# Reshaping a minibinder for a CENP-V/GFA domain protein

Let's begin with the surface the binder covered. Our target was a CENP-V/GFA domain-containing protein from Pseudomonadota, and the site combined aromatic side chains on strands, polar and charged loops, and a short helix bearing neighbouring phenylalanines. Across it lay a 64-residue minibinder with three helices.

Here is the target: MSEVKTPVATGGCQCGKLRYALYVAPQNAHVCHCRMCQRATGGLFAALAGAPKSEFAWTAGEPAVFASSNLAQRAFCRDCGTPLSFSYDMPEARFYVTIGSLDKPDGAPIIIQYGVESRISWVKFCEDIPTERTGDDPKSAAFFANMESHQRI

And the starting binder: KKFSKEEARKYAIKFFREGVKKLKKENKKENGSSELTPEQWDRLQHLFLHGFGQNPELIEQYLQ

Here is the predicted structure of the unmutated complex.
């Protein structure tokens, strides 16, 4: 008996040609203020929610893909331009959808803001939601310090 | 010194996976489970995969 998965969340592009499903609730919804995310969406920041790659599927249409870097891809609708997803070329990495492309974006409340060192100076958004600068997490800082001590070339 | 695209990719993946391994060990020690939270995954991805993808010169800084 094949397993029939029921989507937990769905979304798609403005024109309707490109559709997707998530089989878990969107996780760790966040904004990223970095310059790449600003340009990729044409907005003041990117608003994204994640899931394991195994819990995401395109359900209609085929995405257009832009390689943002050697590791990152963005999917969008070639016909209407809606940016839909962001992913990395690694099986264990999480998959991200743009919150604005969800059919019910209220189900993905923002809980953290990343990349605030690049925040556009006049943007005020959810000031009571925690923010992080890249590298301020204590575990990350300790990790970097250890890596530096081992890299003398 | 410039890194080739393949070299930059290799270092980003290596550092990301080392970070995953380190956090799994810390989580096991502190919480009894090696599973990373979504927040931990997203922080590592933003730091190593997203950051290095935008700023390959950061790899050189890490290797010095």
């Amino acid at each position: 008996m094949s397993e029939v998965k029921t989507p937990v969340a769905t979304g798609g592009c403005q024109c309707g040609k490109l559709r997707y499903a998530l089989y878990v609730a969107p996780q760790n919804a966040h904004v990223c203020h970095c310059r790449m995310c600003q340009r990729a969406t044409g907005g003041l920041f990117a608003a994204l929610a994640g899931a394991p790659k195994s819990e995401f599927a395109w359900t209609a249409g085929e995405p257009a893909v832009f390689a943002s870097s050697n590791l990152a891809q963005r999917a969008f609708c070639r016909d209407c331009g809606t940016p839909l997803s962001f992913s990395y070329d690694m099986p264990e990495a999480r998959f991200y959808v743009t919150i604005g492309s969800l059919d019910k974006p209220d189900g993905a409340p923002i809980i953290i803001q990343y990349g605030v060192e690049s925040r556009i100076s006049w943007v005020k958004f959810c000031e009571d939601i925690p923010t992080e600068r890249t590298g301020d997490d204590p575990k990350s800082a300790a990790f970097f310090a250890n890596m530096e001590s081992h890299q003398r070339i | 010194k410039k890194f080739s695209k393949e070299e930059a990719r290799k270092y980003a993946i290596k550092f990301f996976r080392e970070g995953v391994k380190k956090l799994k060990k810390e989580n096991k020690k502190e919480n009894g489970s090696s599973e990373l939270t979504p927040e931990q995954w997203d922080r590592l991805q933003h730091l190593f995969l997203h950051g290095f993808g935008q700023n390959p010169e950061l790899i050189e800084q890490y290797l010095q």

Every structure and binding effect you'll hear about was predicted by computation, not measured. A script chose the substitutions, always in the binder, and each variant was built on the running best and compared with it.

## Arg17→Asn/Pro38→Ile/His46→Ala/Leu49→Asp

In helix 1, Arg17 touched target Met90 and formed a salt bridge with Glu92. In helix 2, Pro38 met target Gln27, His46 met His30, Cys32 and Tyr114, and Leu49 met Tyr88 and Met90.

This variant was predicted to bind less tightly than the running best. It had no reliable pose. A carboxylate in leucine's hydrophobic spot was one plausible cost among several.

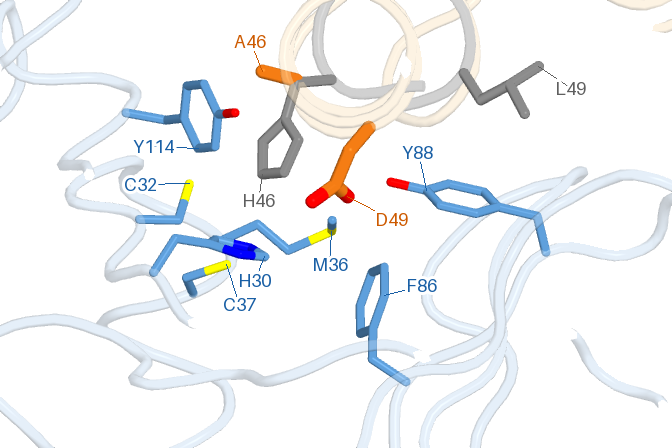
Leu49→Asp and His46→Ala, laid onto the earlier pose near target His30, Tyr88 and Tyr114, with old side chains gray, new ones orange and target residues blue. In every panel, a dashed line is a polar contact in that particular model; the text counts only contacts that most of the models share.

## Gly19→Ala

Gly19, in helix 1, only grazed target Phe143.

What this substitution did, basically, was reduce predicted binding. The binder could not be placed with confidence, and so faint a contact didn't explain why.

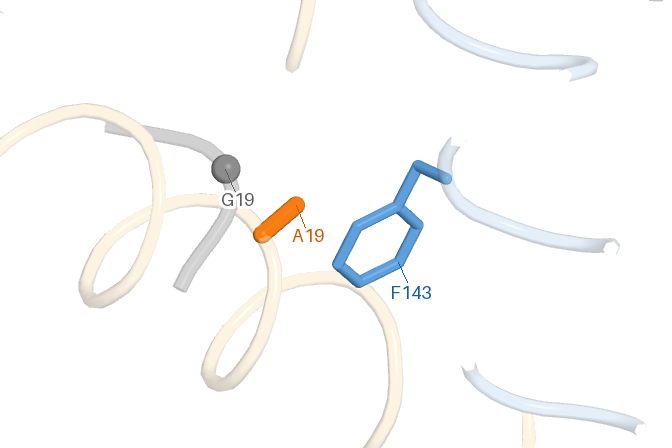
Gly19→Ala beside target Phe143.

## Gln45→Ala

Gln45, in helix 2, lay against target Ala93 and Arg94, hydrogen bonding to Tyr96 and the Arg94 backbone.

According to the prediction, alanine made the binder worse at holding the target. No dependable pose emerged. In this particular background, a methyl group may have been too little to replace those contacts.

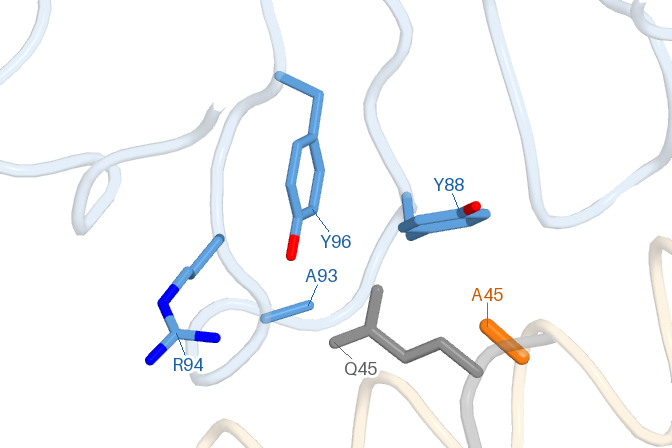
Gln45→Ala among target Tyr88, Ala93, Arg94 and Tyr96.

## Tyr62→Phe/Gln64→Ser

Tyr62, in helix 3, rested on target Phe144, while the terminal Gln64 brushed Glu148.

As far as predicted binding went, the pair was detrimental. The pose was uncertain, so we couldn't tell whether the missing hydroxyl or the shorter terminal side chain mattered.

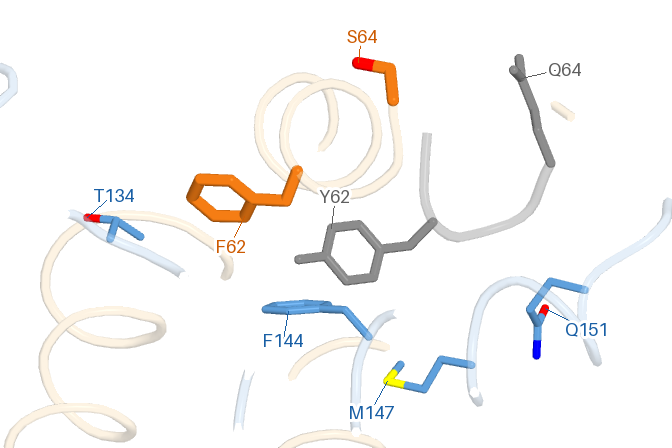
Tyr62→Phe and Gln64→Ser, laid onto the earlier pose near target Phe144 and Met147.

## Phe15→Met/Gly19→Ala/Glu39→Gln/Leu47→Lys

In helix 1, Phe15 touched target Met147 and Gly19 skimmed Phe143. In helix 2, Glu39 touched target Asn28 and Leu47 touched Phe144.

With these in place, predicted binding rose, and this became the running best. Met15 and Ala19 made no lasting contact, Gln39 kept target Asn28, and Lys47 reached Gly135 as well as Phe144. Lysine may have suited a spot between an aromatic ring and an acidic loop, though nothing isolated its effect. Notice that Ala19, unfavourable alone, was carried forward in this company.

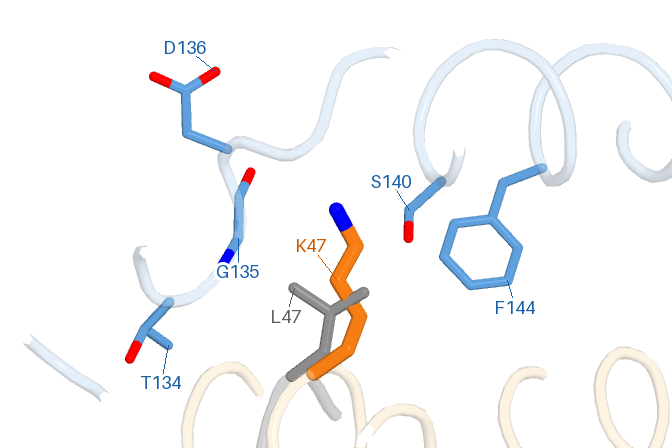
Leu47→Lys beside target Gly135, Asp136 and Phe144.

## Ile13→Trp/Arg17→Asp/Pro38→Phe/Gln39→Leu

Ile13, in helix 1, sat against target Leu71 and Met90, and Arg17 paired with Glu92. Pro38 and Gln39 met target Gln27 and Asn28.

This variant was expected to bind less tightly than the running best. Its placement was unresolved. Aspartate may have repelled target Glu92, or the larger rings may have crowded the interface.

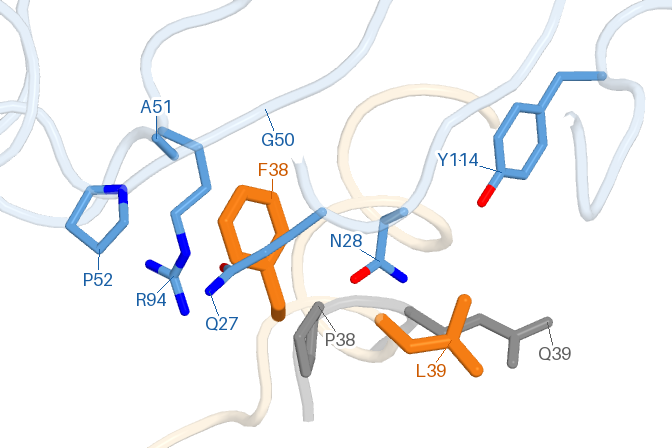
Pro38→Phe and Gln39→Leu near target Gln27 and Asn28.

## Arg9→Tyr/Leu23→Ile/Leu49→Met/His50→Ile

Arg9, in helix 1, touched target Asn70 and Leu71, bonding to the Asn70 backbone and pairing with Asp89. Leu23 had no regular partner. Leu49 touched target Leu71, Tyr88 and Met90, and His50 touched Cys34.

What these did was reduce modelled binding. The pose moved. Tyr9 kept the packing without the polar bonds, Ile23 stayed unengaged, Ile50 added target Thr134, and Met49 retained only Tyr88. Leucine's branched shape may have filled that hydrophobic patch better.

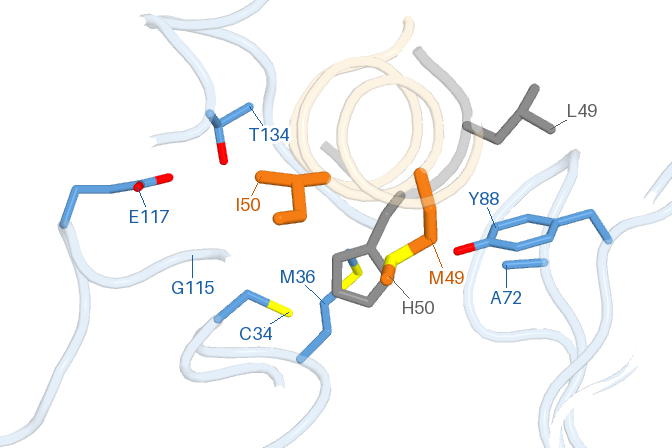
His50→Ile and Leu49→Met near target Cys34, Tyr88 and Thr134.

## Leu23→Tyr/Gln45→Phe/Leu49→Val/Gly51→Asn

Leu23 and helix 2's Gly51 lacked steady partners. Gln45 touched target Tyr88 and Ala93 and bonded to Arg94 and Tyr96, while Leu49 covered Leu71, Tyr88 and Met90.

The prediction had this binder worse at holding the target. No trustworthy pose came out. Phenylalanine may have been too bulky, or valine too short.

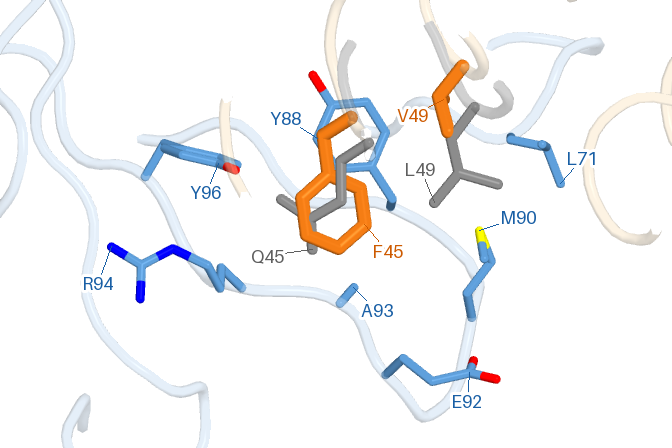
Gln45→Phe and Leu49→Val near target Leu71, Tyr88, Met90 and Tyr96.

## Asn31→Thr

Asn31, at the end of helix 1, had no consistent contact with the target.

For predicted binding, the substitution was about neutral, and it was not kept. Threonine found no partner either, as you'd expect away from the interface.

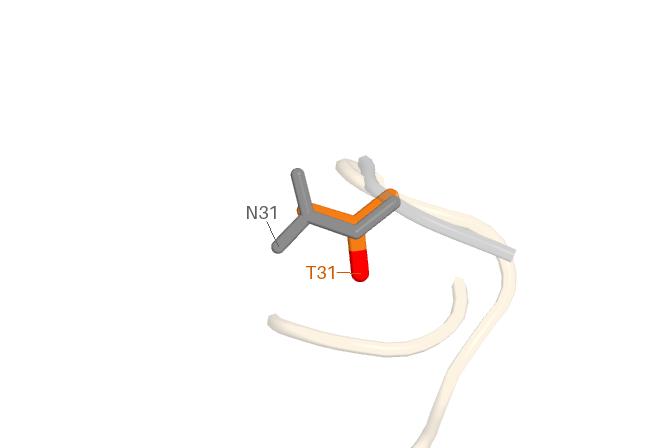
Asn31→Thr, with no target residue near enough to draw.

## Phe16→Met/Glu26→Asp

Both sat in helix 1, Phe16 against target Met90 and Glu92, and Glu26 without a stable contact.

With this pair in place, computed binding fell. Met16 kept only target Met90, and Asp26 remained free. The binder shifted: Lys47 gained a salt bridge with target Asp137, but Arg9 lost its bonds to Asn70 and Asp89, and Ile13 left Met90. The rigid ring may have helped seat helix 1.

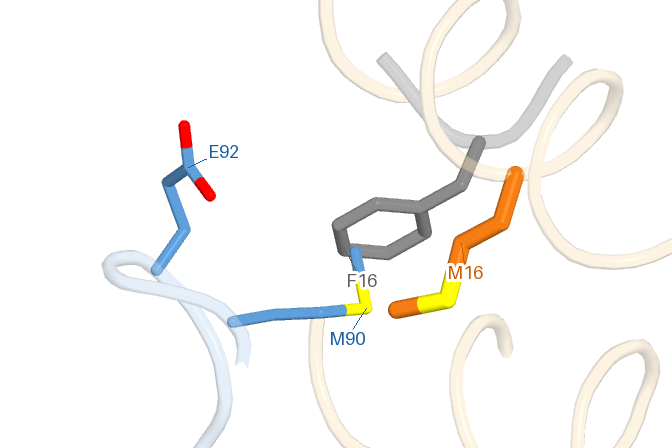
Phe16→Met beside target Met90 and Glu92.

## Ile13→Met/Gln45→Glu

Ile13 touched target Leu71 and Met90. Gln45 touched Tyr88 and Ala93, with hydrogen bonds to Tyr96 and the Arg94 backbone.

This variant was predicted to bind less tightly than the running best. Yet both replacements kept those contacts, and Glu45 added packing against target Arg94. The contacts didn't explain the result, though partly burying a charge could have been costly.

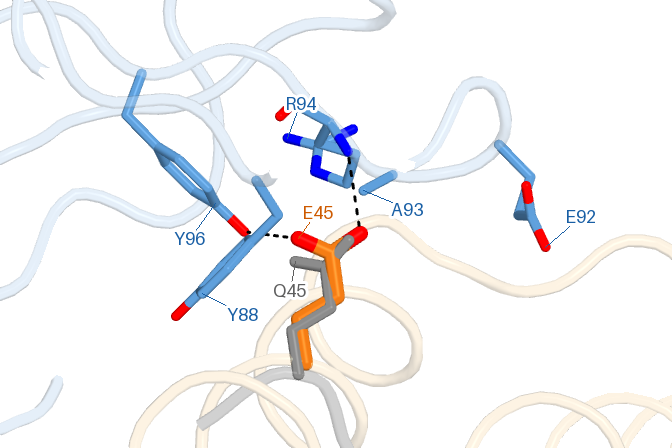
Gln45→Glu among target Tyr88, Ala93, Arg94 and Tyr96.

## Arg9→Ile/Glu18→Phe

Arg9 engaged target Asn70, Leu71 and Asp89, while Glu18, also in helix 1, had no firm partner.

What these did, basically, was leave predicted binding about where it was, so neither was kept. In a shifted pose, Ile9 held only target Leu71, while Phe18 reached Phe143. New hydrophobic packing may have offset the lost polar bonds.

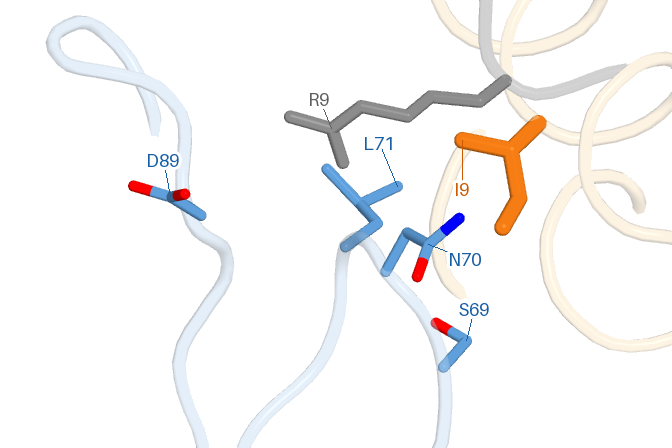
Arg9→Ile near target Asn70, Leu71 and Asp89.

## Arg9→Lys/Gln45→Ser/Lys47→Arg/Gln54→Leu

Arg9 bonded to target Asn70 and Asp89, and Gln45 to Arg94 and Tyr96. Lys47 touched target Gly135 and Phe144, and helix 2's Gln54 touched Met36 and Ser69.

According to the prediction, the binder was no better or worse at holding the target, and the running best stood. The pose changed. Lys9 preserved both polar bonds, Arg47 traded its packing for a salt bridge with target Glu132, and Leu54 kept Met36. Ser45 touched only target Tyr88, hinting that glutamine's hydrogen bonds were replaceable.

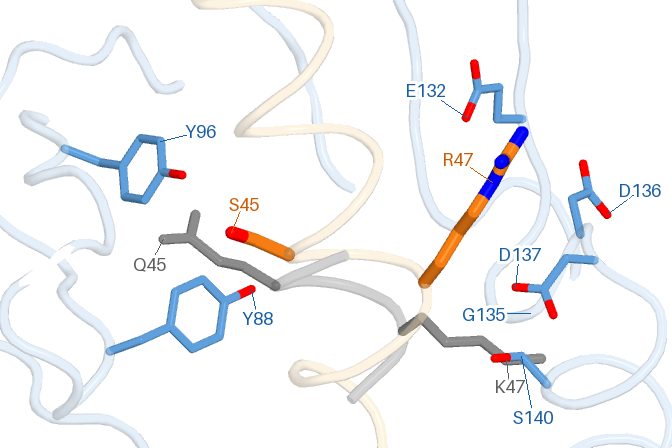
Lys47→Arg and Gln45→Ser near target Glu132 and Tyr88.

## Gln45→Val

Gln45 still lay against target Tyr88 and Ala93, bonded to Tyr96 and the Arg94 backbone.

As far as predicted binding went, valine was beneficial, and it was carried forward. Val45 touched only target Tyr88. As the binder resettled, Lys24 paired with target Glu92 and His46 bonded to His30, while Lys5 and Arg9 lost their hydrogen bonds to Asn70. A compact nonpolar group probably suited the tyrosine, although the gain could also have come from the new pose.

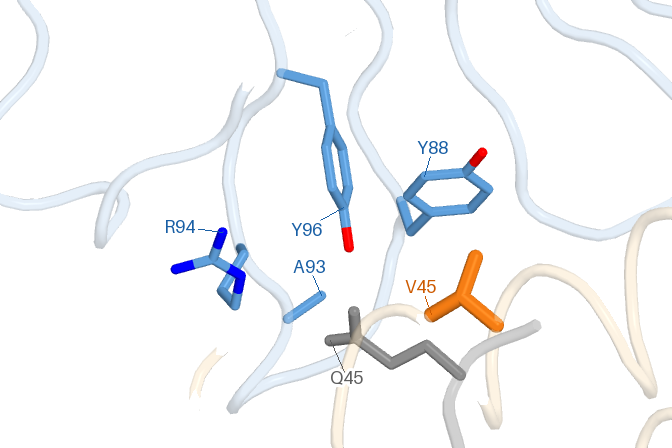
Gln45→Val beside target Tyr88 and Tyr96.

## Lys22→Val/Gly53→Ala

Lys22, in helix 1, touched target Phe143 and bonded to the backbones of Ala142 and Phe143. Gly53, in helix 2, had no persistent contact.

With both in place, modelled binding rose, giving a new running best. Val22 stayed on target Phe143, Ala19 joined it, and Ala53 grazed Leu71. The binder's Glu18 also no longer sat near the like-charged target Glu148. Valine may have matched the ring better, and alanine may have steadied its helix.

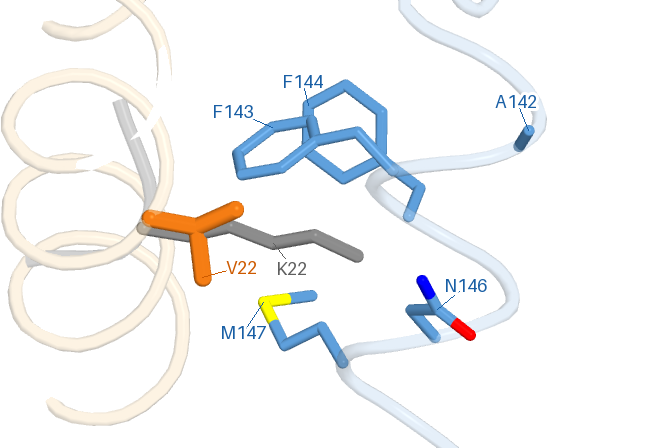
Lys22→Val near target Ala142, Phe143 and Met147.

## Ala8→Val/Val45→Ala/Gln61→Lys

Val45 touched target Tyr88 and Tyr96. Neither Ala8, in helix 1, nor Gln61, in helix 3, had a steady partner.

This variant was predicted to bind more tightly than the running best, and replaced it. Val8 stayed unengaged, Ala45 kept target Tyr88, and Lys61 bonded to the Gly135 backbone. Lys5 and Arg9 regained target Asn70, and Arg9 paired with Asp89. Those polar anchors may have driven the gain. Ala45 had hurt the starting design, so its effect probably depended on the surrounding substitutions.

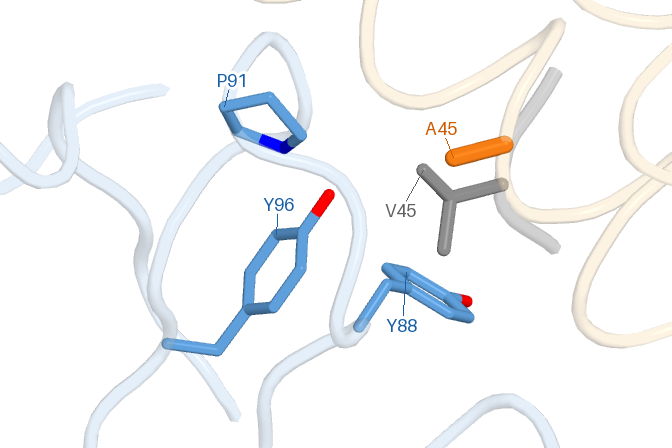
Val45→Ala near target Tyr88 and Tyr96.

## Glu7→Tyr/Val22→Lys/Leu58→Lys/Glu60→Arg

Glu7, in helix 1, had no regular contact, while Val22 touched target Phe143 and Met147. In helix 3, Leu58 skimmed target Thr134 and Gly135, and Glu60 paired with Arg152.

What these did was reduce predicted binding sharply. Tyr7 found no partner, Lys22 kept only target Phe143, and Lys58 just brushed Thr134. Arg60 lost the salt bridge, and Lys47 and Lys61 lost their backbone hydrogen bonds. Extra positive charge may have unsettled helix 3 near target Arg152, though no single substitution could be blamed.

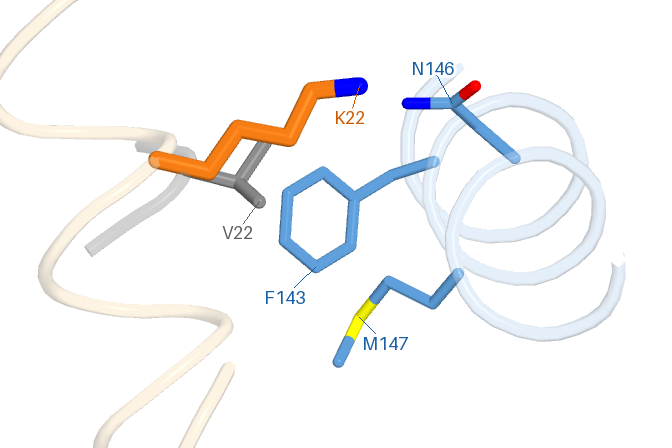
Val22→Lys near target Phe143 and Met147.

## What this target wants

The best design overall was the Ala8→Val/Val45→Ala/Gln61→Lys variant, with a confidently modelled interface and far better predicted binding than the start. It also carried Met15, Ala19, Val22, Gln39, Lys47 and Ala53.

Its sequence: KKFSKEEVRKYAIKMFREAVKVLKKENKKENGSSELTPQQWDRLAHKFLHGFAQNPELIEKYLQ

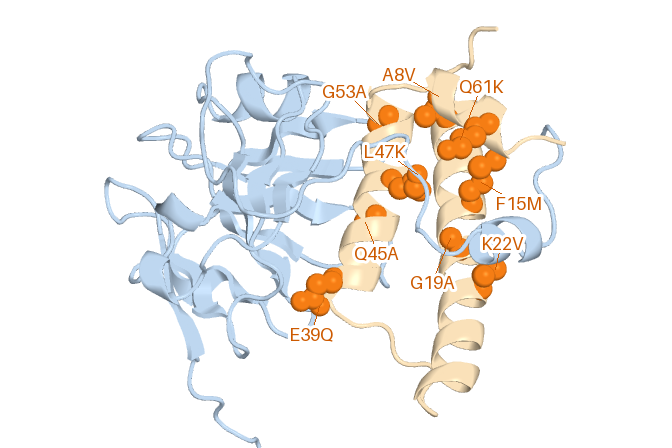
The final complex, with the target pale blue, the binder pale orange and side chains that differ from the start as orange spheres.

So what did the predictions favour? First, nonpolar cover for two patches. Binder Ile13, Phe16 and Leu49 covered the target's Leu71, Tyr88 and Met90, with a small side chain at position 45, valine or, in the right background, alanine. Binder Ala19, Val22, Leu23, Phe48 and Tyr62 covered target Phe143, Phe144 and Met147.

Second, they favoured polar partners around those patches: a positive residue at binder position 9 for target Asp89, Arg17 for Glu92, Arg43 for Glu132, and Glu60 for Arg152. Binder Lys47 and Lys61 bonded to the backbone around target Gly135. Asp42, never varied, held target Asn28, Arg94 and Tyr96, while the binder's His46 and His50 lay against Cys32 and Cys34.

Finally, the predictions argued against bulk or negative charge at binder position 45, replacing Phe16 or Leu49, and reversing the charge at 17 or 60. Those warnings came from combined substitutions, so treat them as leads, and remember that the same residue could fare differently as its neighbours changed.